Scientist: What is the target?

Colleague: It is a carboxymuconolactone decarboxylase family protein from Rhodobacterales, possibly just one domain of it.

Scientist: Here is its sequence: MSPAYADNLGRGRDVSERVMPGLEAALAARYDAWLPGFSEWQIGTVYGGVYGRDGADLKTRQIATVAALAVLGDAVRPQMKIHVKAALDLGISPREICEIVMQMALYGGFPAAINALNATLEVFEAEGLEP

And here is the starting design, an 89-residue minibinder: SLNPARAYGYLLMMASDDRDLARLVRRLGAYVRRAIRAARAAGDRDRARRLRDSSREGLRRLYAKIEDDDDYPAAKRQIQRALRELDRE

This is the structural model for those sequences.
């Protein structure tokens, strides 16, 4: 196994705890009984191998992730909500998140963007945010 | 790394309905209790205490989010059970 791959889990845990604290345990609770090692693989691959790379900061990466999920439509609603929460936690304002999500209507159509905006507003309500 | 206070916060967004949320609370609770017991077995009383306190905080925050919502009766019962089980740790 290459040394670069062996470090992905350690880096992934460091990065994911800054962006989505507690995510590994939640993934483990849902998936690991059926897919042994899935939570570690997910954390290492996503947060170690991709999000942990130089060249774009975590705030920029979360904005891009929210935008991409908004285009994919309501089938990815759980992922959309989790990443909206992560964007808020990184200090991206609710207004900026809404603007980014609405902007994706240009690329994924209005129904997908409205569904993503509704998912976004559900996160805001759950977090106690007001306009 | 394990962050129970924040981990429980993802479950409401991940769950499809009341029964699914109750199931996720039960499974995460079992995972955390195993971690508490492992910390005790290793002689790390501070870690065991921190995991228990963090888990209690996470469960209470999750309960507060659904407390007034009639759509989550099974999840509410499971959270209360998880809190009682945690107090025995």
């Amino acid at each position: 196994m290459s040394p670069a791959y062996a470090d992905n889990l350690g880096r992934g845990r460091d990065v994911s705890e800054r962006v989505m604290p507690g995510l590994e345990a939640a993934l483990a609770a849902r998936y690991d009984a059926w897919l042994p090692g899935f939570s570690e693989w997910q954390i290492g691959t996503v947060y170690g191998g991709v999000y942990g790379r130089d060249g774009a900061d975590l705030k920029t990466r979360q904005i891009a992730t929210v935008a991409a999920l908004a285009v994919l439509g309501d089938a990815v609603r759980p992922q959309m909500k989790i990443h909206v929460k992560a964007a808020l936690d990184l200090g991206i304002s609710p207004r900026e998140i809404c603007e980014i999500v609405m902007q994706m209507a240009l690329y994924g159509g209005f129904p997908a963007a409205i569904n993503a905006l509704n998912a976004t507003l559900e996160v805001f309500e759950a977090e106690g945010l007001e306009p | 790394s394990l962050n129970p206070a924040r981990a429980y916060g993802y479950l409401l967004m991940m769950a499809s309905d009341d029964r699914d949320l109750a199931r996720l609370v039960r499974r995460l609770g079992a995972y955390v209790r195993r971690a508490i017991r492992a910390a005790r077995a290793a002689g790390d009383r501070d870690r065991a205490r921190r995991l228990r306190d963090s888990s209690r905080e996470g469960l209470r925050r999750l309960y507060a989010k659904i407390e007034d919502d009639d759509d989550y009766p099974a999840a509410k019962r499971q959270i209360q059970r998880a809190l009682r089980e945690l107090d025995r740790e």

Where does it sit?

Colleague: Its first two helices lie against the target's M20–G22 loop and the helix that follows, through R30. The site extends to a helical patch around target K81, I82, K85 and D89, and out to E127. Every structure and outcome we discuss is computed, and none comes from a binding measurement.

Scientist: What does the substitution M13T do in the binder's first helix?

Colleague: The candidate ranks about the same as the starting design. Methionine lies against target K81, I82 and K85, while the shorter threonine keeps I82 and touches P78 instead of the lysines. Methionine's reach seems dispensable, and the parent sequence stays as it is.

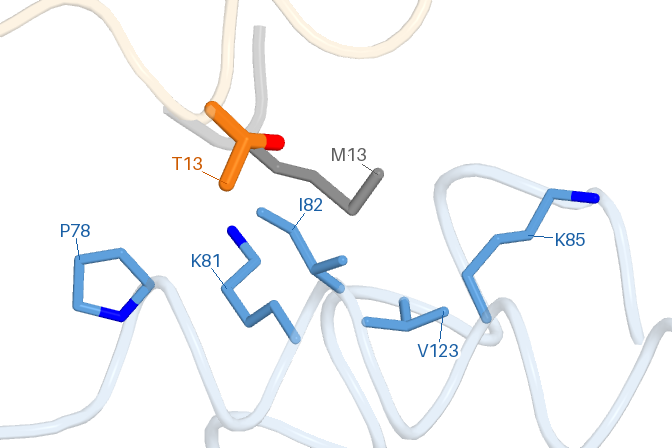
M13T is shown near target P78, K81, I82 and K85, with the old side chain gray, the new one orange and target residues blue. Each close-up shows one of several predicted models, with close polar atoms joined by dashes; only those that persist from model to model count as bonds in the text.

Scientist: And N3L, in the binder's opening loop?

Colleague: Predicted affinity falls. Asparagine rests on target P21, whereas leucine moves to E17. A greasy side chain is probably a poor partner for that acidic residue, so asparagine stays.

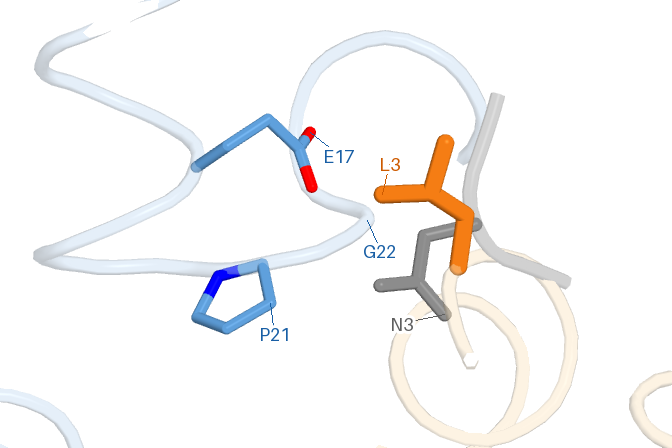
N3L is shown with target E17, P21 and G22.

Scientist: What about R6L, in the first helix?

Colleague: It ranks far worse. Arginine touches target P21 and forms a salt bridge with D89, despite the nearby positive charge of K85. Leucine keeps the proline contact but cannot pair with D89, and binder N3 also leaves P21. The lost salt bridge is the likeliest cause.

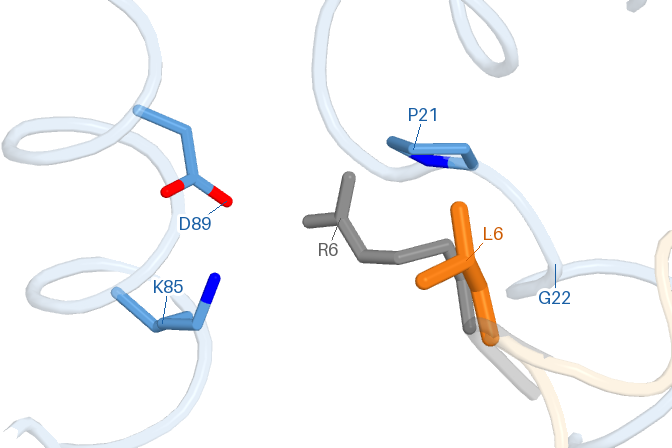
R6L appears beside target P21, K85 and D89.

Scientist: How does M13V fare?

Colleague: Predicted binding is essentially unchanged, so methionine remains. Like threonine, valine gives up target K81 and K85 and sits against P78 and I82. These similarly shaped residues behave alike, suggesting that a hydroxyl or a methyl makes little difference here.

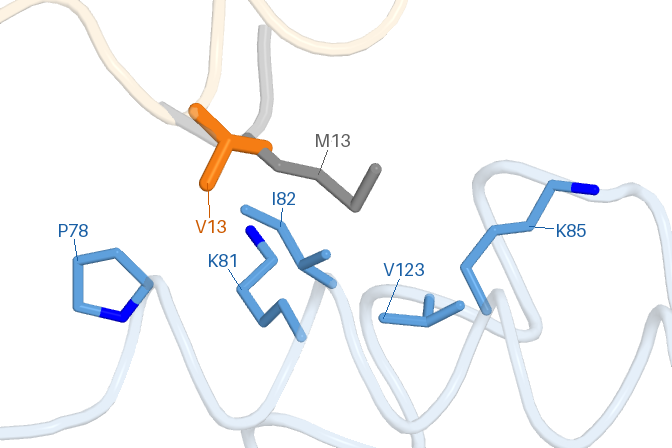
M13V is drawn with target P78, K81, I82 and K85.

Scientist: What happens with R27F, in the second helix?

Colleague: That is predicted to weaken binding. Both side chains touch target A29, but only arginine hydrogen-bonds to its backbone. The salt bridge from binder K65 to target E127 also goes. Both interactions vanish harmlessly with M13T and M13V, though, so they don't fully explain the decline.

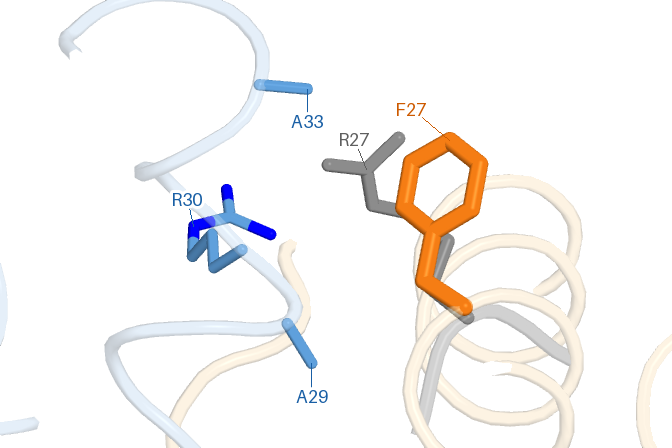
R27F is shown near target A29, R30 and A33.

Scientist: And Y10F, back in the first helix?

Colleague: Predicted affinity holds about level. Tyrosine nestles among target residues M20 through L23, A26 and I82, and hydrogen-bonds to the backbone of M20 and P21. Phenylalanine loses those bonds and the P21 contact but keeps the remaining packing, while binder N3 gains a hydrogen bond to target E17. The hydroxyl appears optional, but the parent sequence keeps tyrosine.

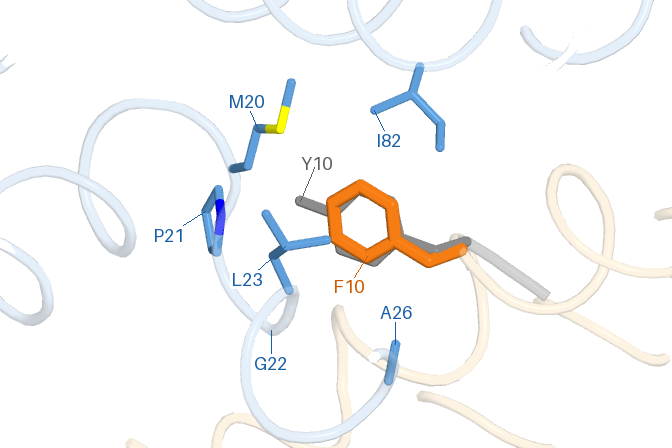
Y10F is drawn among target M20, P21, L23, A26 and I82.

Scientist: What does M13Y give?

Colleague: Predicted affinity rises, and this candidate becomes the parent sequence. Tyrosine keeps methionine's contacts with target K81 and K85, leaves I82, and extends to V123 and A126, with a hydrogen bond to E127. A ring tipped with a hydroxyl plausibly suits this mix of nonpolar surface and charge. Binder S1 and N3 also pick up target E17.

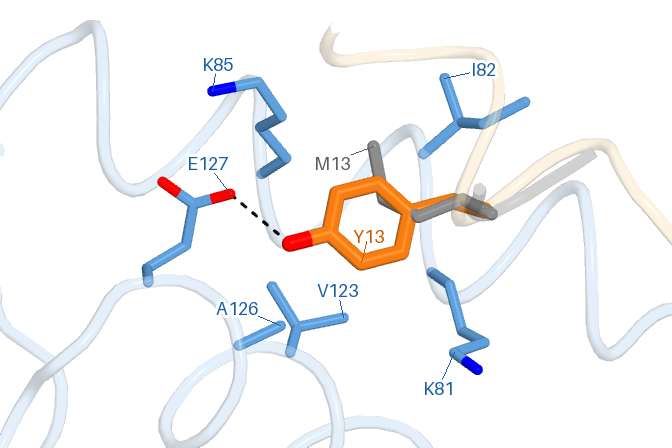
M13Y is shown with target K81, K85, V123, A126 and E127.

Scientist: With Y13 in place, how does L28E do in the second helix?

Colleague: It ranks worse than the parent sequence. Leucine covers target A25 and A29, whereas glutamate finds no lasting contact. The binder shifts, and its R6 and Y10 form new hydrogen bonds to the target backbone from E17 to V19. Alanines offer a charge nothing to pair with, so leucine may help hold the binder in position.

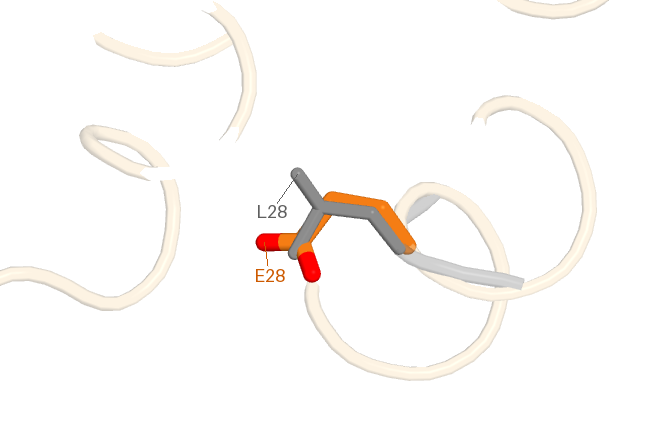
L28E is shown with the old binder laid onto the new pose and no target residue close enough to draw.

Scientist: What about A7I, in the first helix?

Colleague: Predicted binding is weaker. Alanine sits against target G22. Isoleucine adds L23 and A26, plus a backbone-to-backbone hydrogen bond with P21, but binder S1 and N3 lose target E17. The extra bulk may disturb a close fit against the loop, although the contacts don't settle it.

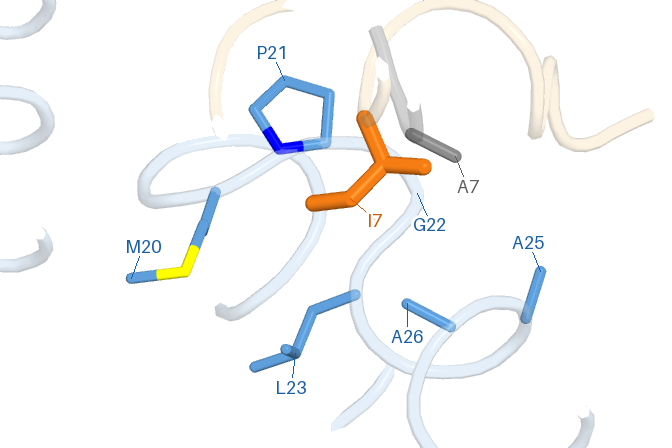
A7I appears beside target P21, G22, L23 and A26.

Scientist: And Y13R?

Colleague: Predicted affinity falls relative to tyrosine. Arginine forms a salt bridge with target E127 and touches I82, but gives up V123 and A126, and binder K65 loses its own bridge to E127. Placing a positive charge beside target K81 and K85 may cost more than the new pairing returns.

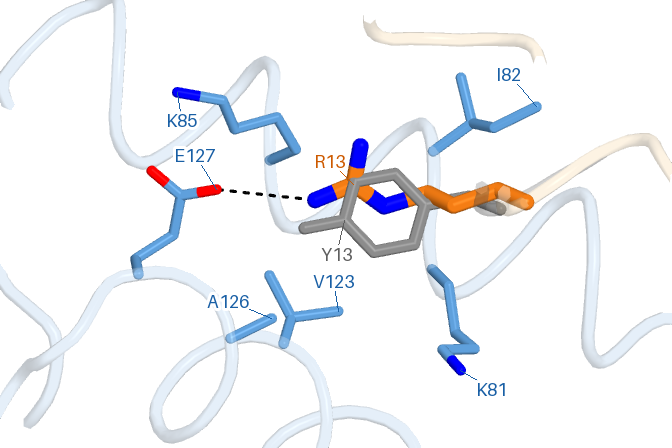
Y13R is drawn with target K81, I82, K85 and E127.

Scientist: What does M14F do, one position along?

Colleague: The substitution is predicted to weaken binding. Methionine fits against target A26, L27, R30 and I82. Phenylalanine keeps A26 and I82, trades L27 for L23, and replaces the packing against R30 with a backbone hydrogen bond. A flexible chain probably follows this surface better than a rigid ring.

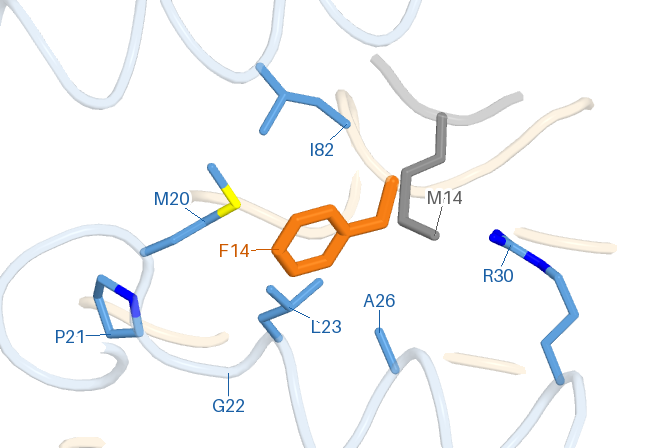
M14F is shown among target L23, A26, R30 and I82.

Scientist: How about Y13E?

Colleague: It ranks roughly level with the parent sequence, which keeps tyrosine. Glutamate loses target K85, V123, A126 and E127, but touches P78 and I82 and forms a salt bridge with K81. Set beside the arginine result, this suggests the lysine-lined patch accepts negative charge more readily than positive, and that reaching E127 is not essential.

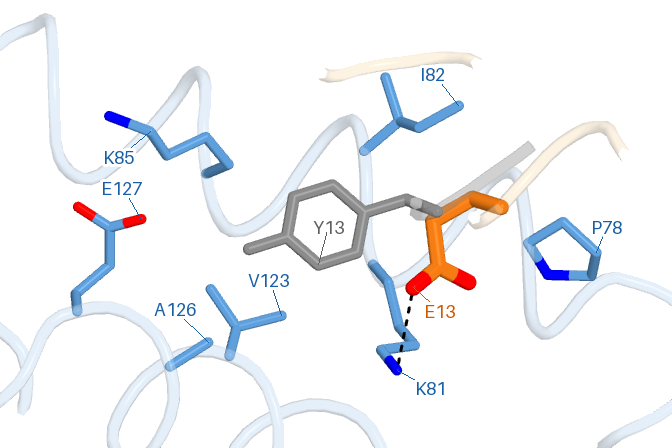
Y13E appears with target P78, K81, I82 and E127.

Scientist: And L11M, also in the first helix?

Colleague: Predicted affinity hardly moves, and leucine stays. Either side chain rests on target A26, so the two similarly sized hydrophobic residues seem to do the same job. Binder N3 loses its hydrogen bond to target E17 with no evident penalty.

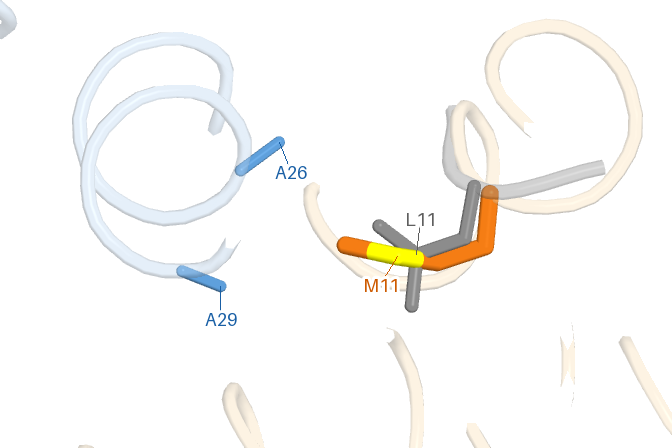
L11M is drawn near target A26 and A29.

Scientist: What comes of L24S, in the second helix?

Colleague: Predicted binding is stronger, and the candidate becomes the parent sequence. Leucine leans on target R30, whereas serine hydrogen-bonds to it. Binder L11 now touches R30 too, and binder M14 and R27 gain hydrogen bonds to it involving backbone atoms. A small polar residue may leave room for the arginine to settle among these neighbors.

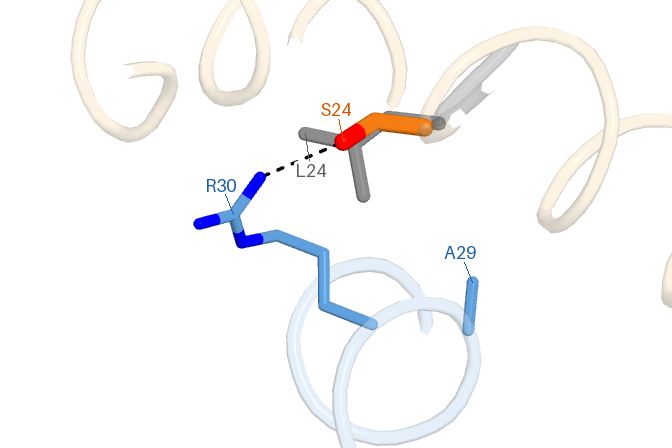
L24S is shown with target A29 and R30.

Scientist: With Y13 and S24 both present, what does Y10L do?

Colleague: It ranks better and is carried forward. Leucine keeps target M20, G22 and L23 but gives up P21, A26, I82 and tyrosine's backbone hydrogen bonds, while binder N3 regains its bond to target E17. As with phenylalanine, the hydroxyl seems unnecessary. A compact hydrophobic residue may fit the loop more comfortably, though the contacts alone don't explain the gain.

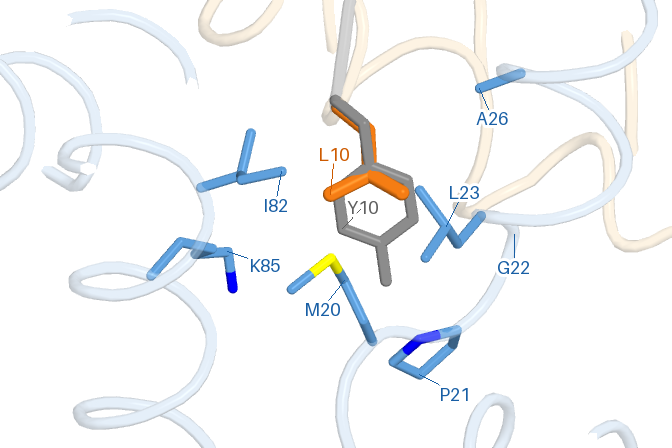
Y10L is drawn among target M20, G22, L23, A26 and I82.

Scientist: And R6V on that parent sequence?

Colleague: Predicted affinity falls, so arginine stays. Valine still touches target P21 but loses the salt bridge to D89, just as leucine does. Nonpolar contact with the proline apparently cannot replace that charge pair.

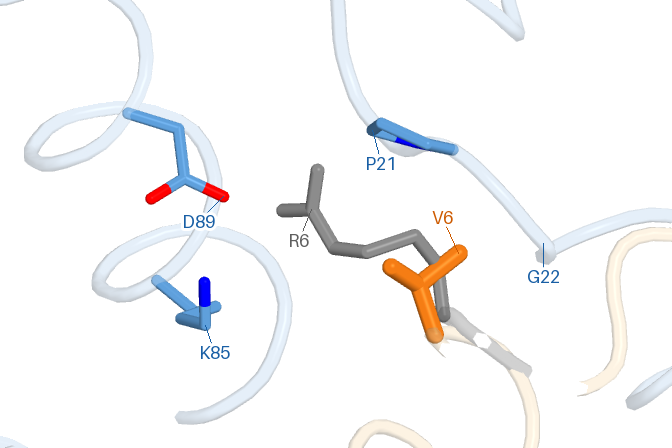
R6V is shown with target P21, K85 and D89.

Scientist: Which design comes out best overall?

Colleague: The one combining M13Y, L24S and Y10L. It ranks far better than the starting design, and its interface is predicted with confidence. Its sequence is: SLNPARAYGLLLYMASDDRDLARSVRRLGAYVRRAIRAARAAGDRDRARRLRDSSREGLRRLYAKIEDDDDYPAAKRQIQRALRELDRE

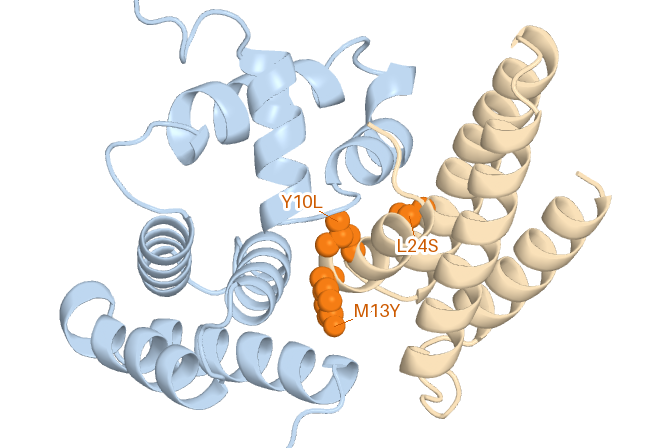
The final complex is shown with the target pale blue, the binder pale orange and the side chains that differ from the start as orange spheres.

Scientist: So what does this target want from a binder?

Colleague: Along the binder's first helix, the predictions favor arginine at 6 to pair with target D89, a small alanine at 7 against G22, and leucine at 10 beside M20 and L23. Position 11 takes leucine or methionine, and 14 prefers methionine to phenylalanine. At 13, tyrosine spans the patch from target K81 to E127, with glutamate a comparable alternative.

On the second helix, they favor serine at 24 to hydrogen-bond with target R30, which binder D20 also engages through a salt bridge. They also favor keeping arginine at 27, and leucine at 28 over target A25 and A29.

The changes to avoid, going by the predictions, are nonpolar replacements at binder positions 3, 6 and 27, added bulk at 7, positive charge at 13 and negative charge at 28. Matching each side chain's size and charge to its patch appears to matter more than adding contacts.